# Nanobody substitutions against a periplasmic or secreted lipoprotein

Target, a periplasmic or secreted lipoprotein (possibly one domain of it): MTKVPTLPYTKIVRALQRDGWTIVRQTGSHIRLQKHIGTEVLKLIVPAHRPVKRSTLAHILEQARLSPDRFLELL

Starting nanobody, numbered sequentially along the chain: QVQLVESGGGVVQAGGSLRLSCAASGSGVRLEEMAWYRQAPGNVRRLVAAIDTASGSTNYEDSVRGRFTISRDNAENTVSLQMNSLKPEDTAIYYCNVLFQDLRTGGYEESWGQGTQVTVSS

This is the structural model for those sequences.
């Protein structure tokens, strides 16, 4: 069972930026991010809502290839 | 998943008009944002216009503001881009984009159309 908290999107985005993600566009209530890993470009979308639901955060971490423990270190 | 069907591209003289249309279909999703992007030769794909499905708020690239209008038909999940006063620099492949929430996972994803060519001759 994944232990991820409910968090405001600003903290989620900051942690992702510390993990090498860059904001590429924000429109409406969504933030698009990218991360370059060698020749691969990963893409991610974070909703700009408060708070971000636990299930949504869990999905974001899966797409970001981040464990919950590593994510918590980046907060 | 969301499938996108684009139409309306073509060749037009400068000063002319075109209307692009994109129909989105998919089950188990909530559409969050619909948008048009374009890519000119040798350039990256860039946002042209976007519309938020809940609020109806729109966002436009500066170079098209006042000339292009994005609109959405909520009942049909169709987004349109009315392009007026077209210029040769508007020549590009135009791509429909949809941002959606997968209602089973709660995750956010996007889908892209295959693109439609718009060519504006001088």
């Amino acid at each position: 069972m994944t232990k991820v908290p409910t968090l405001p999107y600003t903290k989620i985005v900051r942690a992702l930026q510390r993990d090498g993600w860059t904001i590429v566009r924000q429109t409406g209530s969504h933030i698009r991010l990218q991360k370059h890993i060698g020749t691969e470009v990963l893409k991610l979308i974070v909703p700009a809502h408060r708070p971000v639901k636990r299930s949504t955060l869990a999905h974001i971490l899966e797409q970001a290839r981040l464990s919950p423990d590593r994510f918590l270190e980046l907060l | 998943q969301v499938q996108l069907v684009e139409s309306g591209g073509g060749v037009v003289q400068a000063g002319g008009s075109l209307r692009l249309s994109c129909a989105a279909s998919g089950s188990g999703v909530r559409l969050e944002e619909m948008a048009w992007y374009r890519q000119a030769p040798g350039n990256v794909r860039r946002l042209v216009a976007a519309i938020d499905t809940a609020s109806g708020s729109t966002n436009y690239e500066d170079s098209v503001r006042g000339r292009f209008t994005i609109s959405r038909d909520n009942a049909e999940n169709t987004v349109s881009l009315q392009m007026n006063s077209l210029k040769p620099e508007d020549t590009a492949i135009y791509y429909c984009n949809v941002l959606f929430q997968d209602l089973r996972t709660g995750g956010y994803e996007e889908s892209w159309g295959q693109g439609t060519q718009v060519t504006v001759s001088s």

All structures and changes in binding described here were computed, not measured.

## Step 1: E110P

In CDR3 of the starting design, the first reference, E110 formed a salt bridge with target R32 and lay against target I45. E110P was predicted to impair binding. The model could not place this variant reliably. Proline removes the charge and constrains the backbone, and either effect could have been responsible.

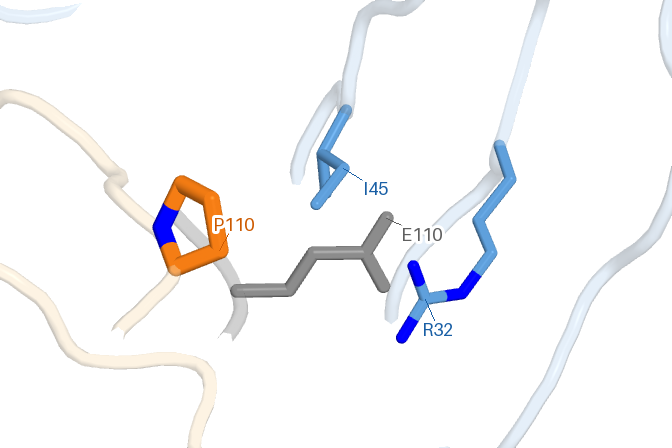
E110P beside target R32 and I45, with the old side chain gray, the new one orange and target residues blue. Throughout, dashed lines are the polar contacts of just the one model drawn; the text goes by what most predictions agree on, which may be fewer bonds.

## Step 2: Y108Q

Y108, also in CDR3, rested against target H30, I45, P47 and T56. With Y108Q the nanobody was less likely to bind, by the model, and its position became uncertain. A flexible, polar glutamine was probably a poor replacement for a broad ring on this partly nonpolar patch.

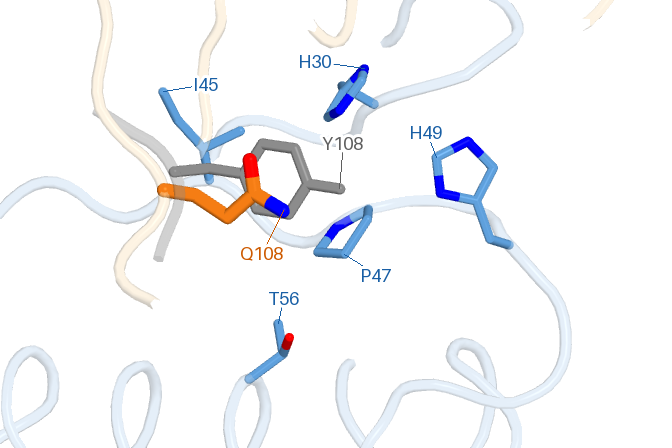
Y108Q with target H30, I45, P47, H49 and T56.

## Step 3: G106L/Y108T

This step replaced the same tyrosine together with CDR3 residue G106, whose backbone hydrogen-bonded to target T56. G106L/Y108T was expected to reduce affinity. No dependable complex emerged. Losing the ring was a plausible cause, although the leucine's effect could not be separated from it.

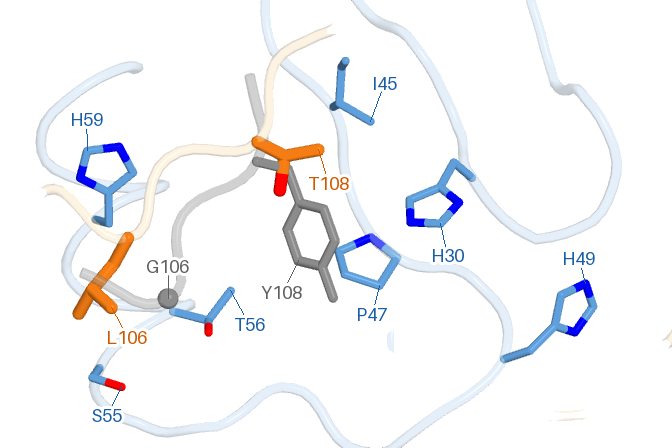
G106L/Y108T with target H30, I45, P47, H49, S55, T56 and H59.

## Step 4: L99G

L99 in CDR3 made contact with target H30 and I45. The L99G variant was less likely to bind, by the model, which found no convincing arrangement for it. Removing the side chain presumably left a gap over these strand residues and may have loosened the loop.

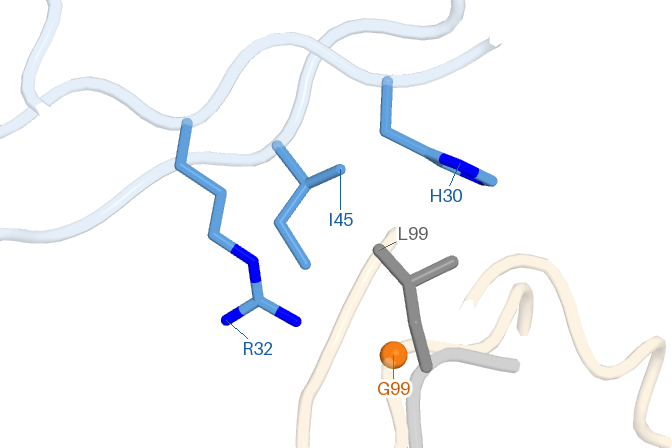
L99G with target H30, R32 and I45.

## Step 5: L99F

L99F put an aromatic ring in place of the leucine that met target H30 and I45. Binding was predicted to be impaired, and the docking was again unreliable. Together with the glycine result, this suggested that size and shape mattered here as well as hydrophobicity.

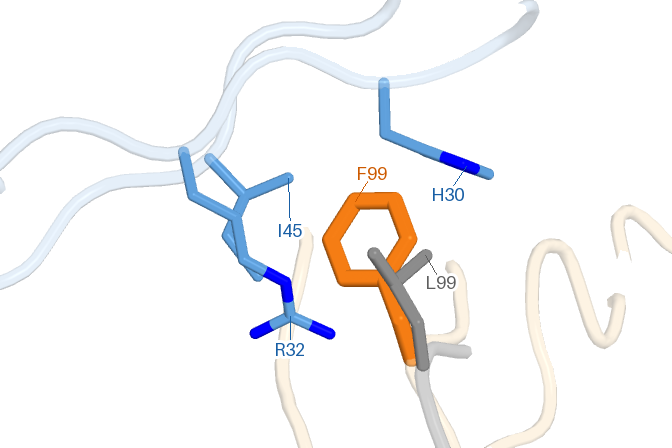
L99F with target H30, R32 and I45.

## Step 6: F100Y/G106K

In CDR3, F100 had no persistent contact with the target, while G106 bonded through its backbone to target T56. F100Y/G106K was expected to leave affinity about the same, and neither substitution was kept. Y100 remained unengaged, and K106 only grazed target S55, T56 and H59. Position 106 apparently had room for a long side chain, though lysine found no firm partner.

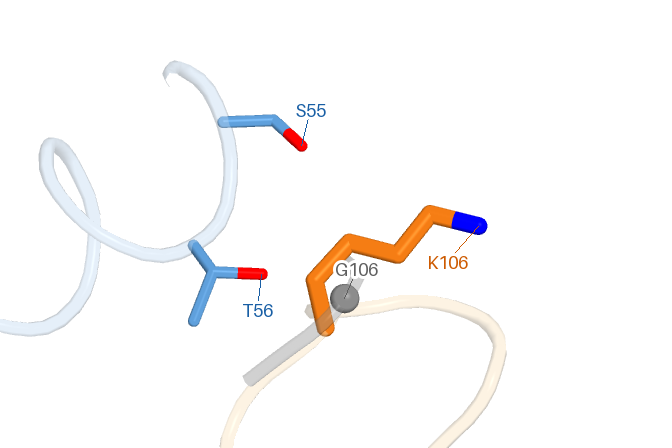
G106K with target S55 and T56.

## Step 7: Y108T

Y108T was now made alone, removing the ring that covered target H30, I45, P47 and T56. It was predicted to impair binding, and no trustworthy complex was obtained. Threonine was probably too short to span the patch. This substitution could therefore have accounted for step 3 without any harm from G106L.

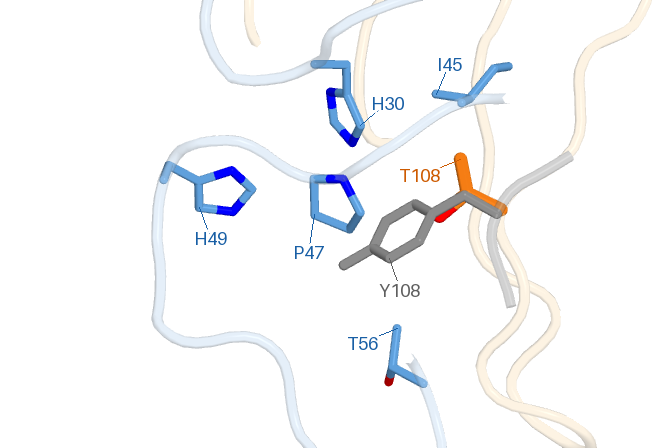
Y108T with target H30, I45, P47, H49 and T56.

## Step 8: L99I/G106N

Before this step, L99 touched target H30 and I45, and the G106 backbone bonded to target T56. L99I/G106N was expected to enhance affinity and became the reference.

I99 kept the leucine's contacts and also reached target R32. N106 retained the backbone bond to T56 while lying against target S55 and hydrogen-bonding to it. In the nanobody framework, Y37 gained a hydrogen bond to R32. Isoleucine's branching may have fitted the strand surface better, and asparagine may have suited the polar helix face, but neither could be credited alone.

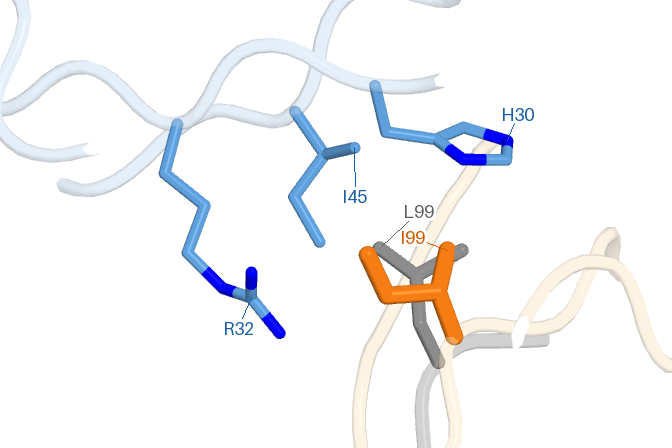
L99I with target H30, R32 and I45.

## Step 9: T105Q

T105 in CDR3 sat against H59 on the target helix. T105Q made the nanobody less likely to bind, by the model, and was dropped.

The glutamine only brushed H59, and contacts shifted elsewhere. Nanobody E32 lost target H30, while nanobody Y37 and D52 lost their hydrogen bonds to target R32 and S29, respectively. New links formed from nanobody E33 to target S29 and from E110 to target R25. The compact threonine may have helped seat the loop in a way the longer side chain could not.

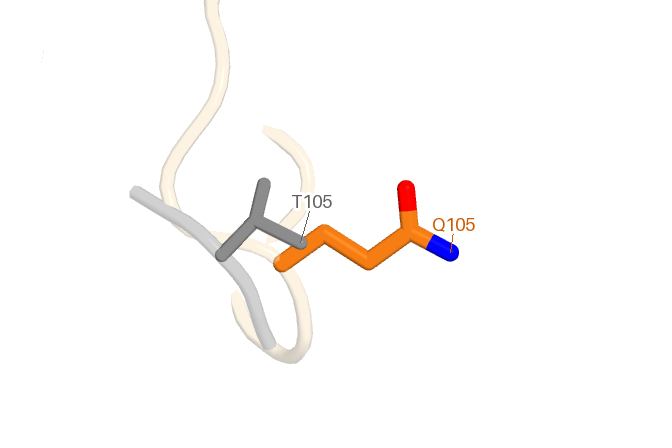
T105Q, with the old binder laid onto the new pose and no target residue close enough to be drawn.

## Step 10: E109T

E109 in CDR3 had only a marginal contact with target I45. E109T was predicted to make little difference to binding, so the reference stood. The threonine was just as peripheral, suggesting that the charge here contributed little.

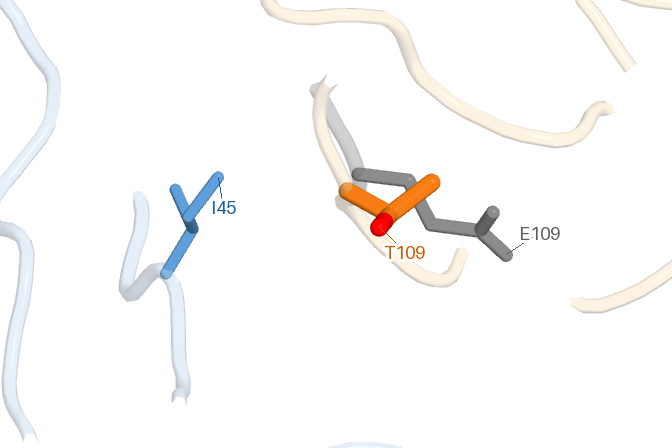
E109T with target I45.

## Step 11: N106S

N106 lay against target S55 and hydrogen-bonded to both S55 and, through the backbone, T56. With N106S the nanobody was about as likely to bind, by the model, and asparagine was retained. Serine preserved the S55 interactions, but the T56 bond disappeared, as did the bond from nanobody Y37 to target R32. Neither lost bond seemed essential.

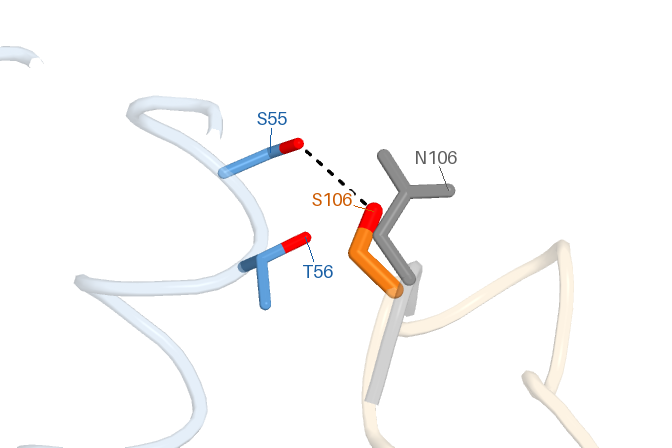
N106S with target S55 and T56.

## Step 12: I99T/Y108A

I99 contacted target H30, R32 and I45, and Y108 covered the overlapping patch of H30, I45, P47 and T56. I99T/Y108A was expected to reduce affinity sharply. The model could not settle on a complex. Shrinking both side chains probably stripped away much of the central nonpolar contact, although their separate shares were unknown.

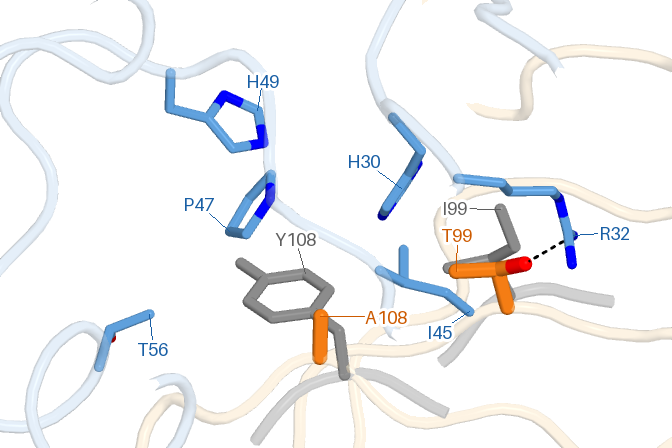
I99T/Y108A with target H30, R32, I45, P47, H49 and T56.

## Step 13: Y108S

Y108S exchanged the ring lying across target H30, I45, P47 and T56 for a small hydroxyl side chain. It was predicted to impair binding. This time the complex could be modelled, and S108 touched only I45. The lost coverage supported the inference from the other variants that this position needed tyrosine's breadth.

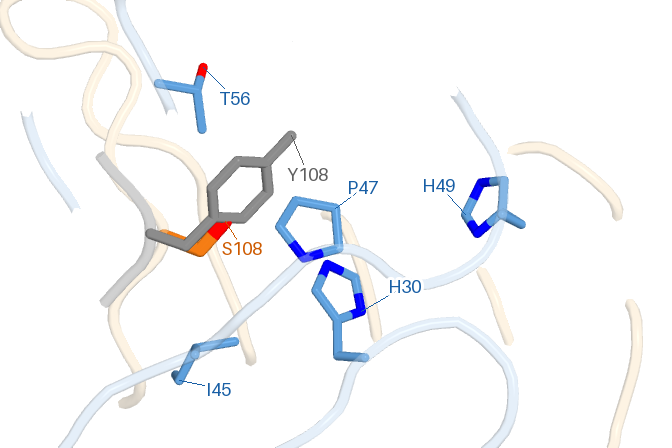
Y108S with target H30, I45, P47, H49 and T56.

## Step 14: Q101E

Q101 in CDR3 made only glancing contact with target T56. Q101E was predicted to improve binding greatly and was carried forward into the new reference.

E101 formed a salt bridge with K53 in a target loop. Elsewhere, nanobody E33 regained a salt bridge to target R25 that it had made in the starting design, and nanobody Y37 lost its contact with R25. Glutamate is nearly the same size as glutamine, so the gain most likely came from placing a negative charge beside the lysine.

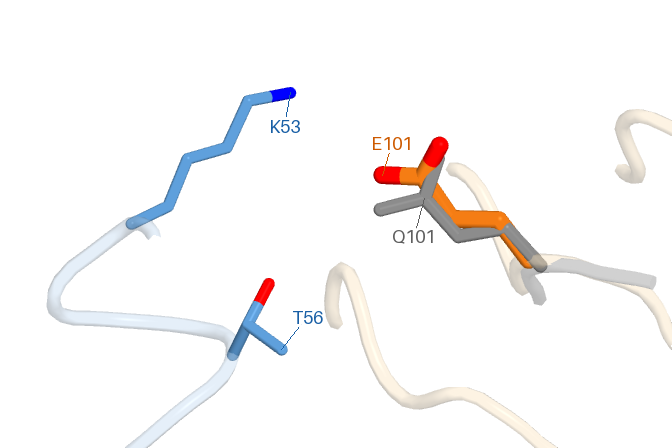
Q101E with target K53 and T56.

## Step 15: D52E

D52 in CDR2 hydrogen-bonded to S29 in a target loop. Affinity was expected to stay much the same with D52E, which was not adopted. The longer acid bonded to the backbone of S29. Around target R25, nanobody Y37 regained contact, while E33 lost its salt bridge and framework L47 lost touch. The target loop seemed able to accommodate either acid.

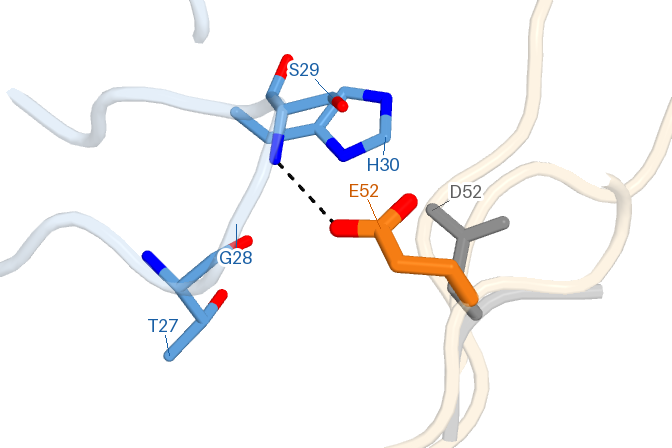
D52E with target T27, G28, S29 and H30.

## Step 16: E32S

E32 in CDR1 leaned against target H30 without a hydrogen bond. The E32S variant was more likely to bind, by the model, and became the reference.

S32 hydrogen-bonded to H30, and neighbouring nanobody E33 gained a bond to the same histidine while giving up its salt bridge to target R25. Nanobody Y37 returned to R25, and L47 moved from R25 to target T27. The smaller side chain probably let CDR1 settle into better hydrogen-bonding geometry around H30.

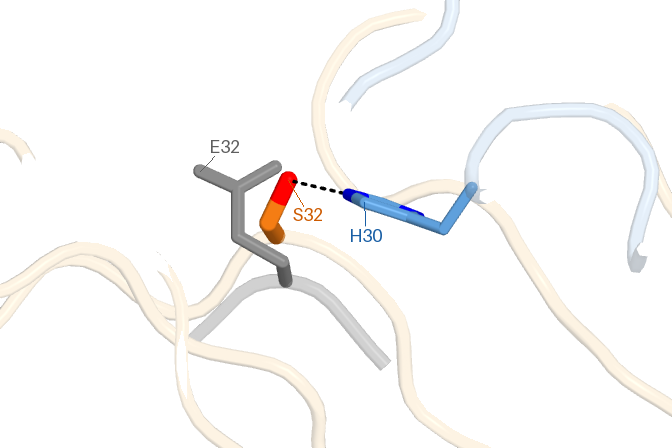
E32S with target H30.

## Step 17: E33Y

E33 in CDR1 now hydrogen-bonded to target T27 and H30 and also rested against T27. E33Y was predicted to impair binding severely. No credible placement was found for the variant. A bulky, neutral ring probably could neither reproduce the carboxylate's bonds nor fit this polar site, and it removed an acid facing a basic surface.

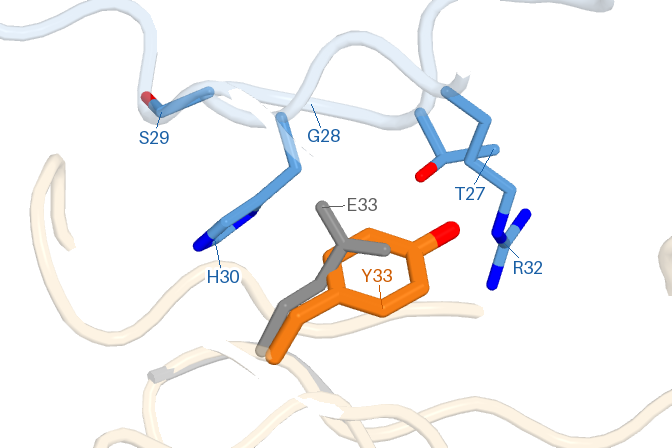
E33Y with target T27, G28, S29, H30 and R32.

## Step 18: E109S

E109 still only skimmed target I45. E109S left the nanobody about equally likely to bind, by the model, and was not kept. Serine made the same faint contact, which agreed with the threonine result in marking this position as tolerant.

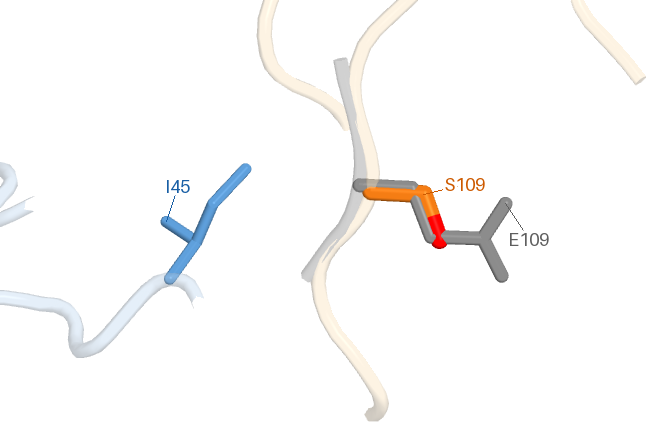
E109S with target I45.

## Step 19: N106S

N106S was repeated on the reference containing S32 and E101, where N106 still engaged target S55 and bonded through its backbone to T56. No appreciable change in binding was predicted, and the reference stayed. Serine kept both hydrogen bonds and lay against both residues. Either small polar side chain appeared to suit this helix face.

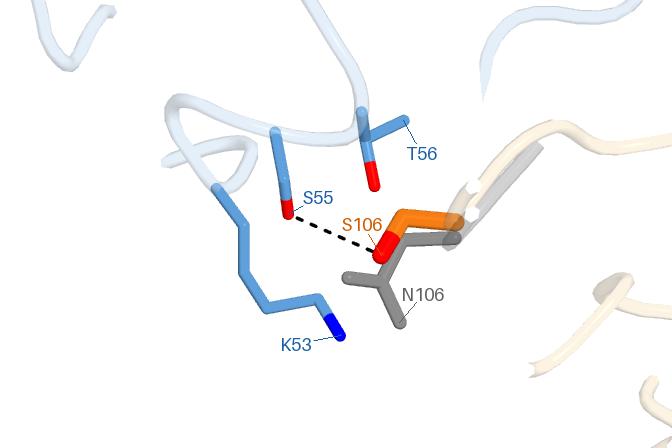
N106S with target K53, S55 and T56.

## The resulting design

The best design was the reference from step 16, carrying E32S/L99I/Q101E/G106N: QVQLVESGGGVVQAGGSLRLSCAASGSGVRLSEMAWYRQAPGNVRRLVAAIDTASGSTNYEDSVRGRFTISRDNAENTVSLQMNSLKPEDTAIYYCNVIFEDLRTNGYEESWGQGTQVTVSS

It was predicted to bind far better than the starting nanobody, although confidence in its modelled interface was only moderate.

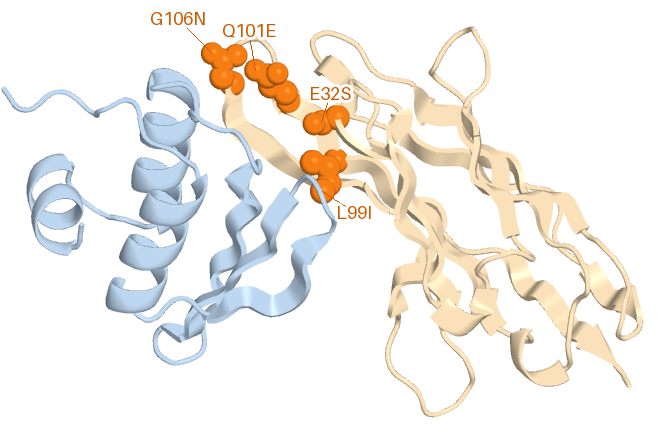
The whole final complex, with the target pale blue, the binder pale orange and side chains that differ from the start as orange spheres.

## What this target wants from a binder

The predictions favored a close-fitting core over target H30, I45 and P47, supplied by nanobody positions 99 and 108. Tyrosine outperformed every smaller replacement at 108, though no other aromatic was tried. Position 99 appeared to need a medium aliphatic side chain, with both glycine and phenylalanine disfavored. Isoleucine's advantage over leucine was never isolated from G106N.

Around that core, the predictions favored acids facing the target's basic residues. Nanobody E101 opposite target K53 gave the largest computed gain from a single substitution. E110 paired with target R32, although only proline was tested in its place. Nanobody R30 remained close to the like-charged K53, a possible repulsion that no step examined.

At the polar edges, the model preferred serine at nanobody position 32 for target H30, glutamate at 33 for target T27 and H30, and threonine at 105 against target H59. Asparagine or serine served at 106 beside target S55 and T56, either acid served at 52, and 109 tolerated the small polar residues tried. The changes to avoid, on these predictions, were shrinking Y108, putting glycine or a ring at 99, tyrosine at 33, glutamine at 105 and proline at 110.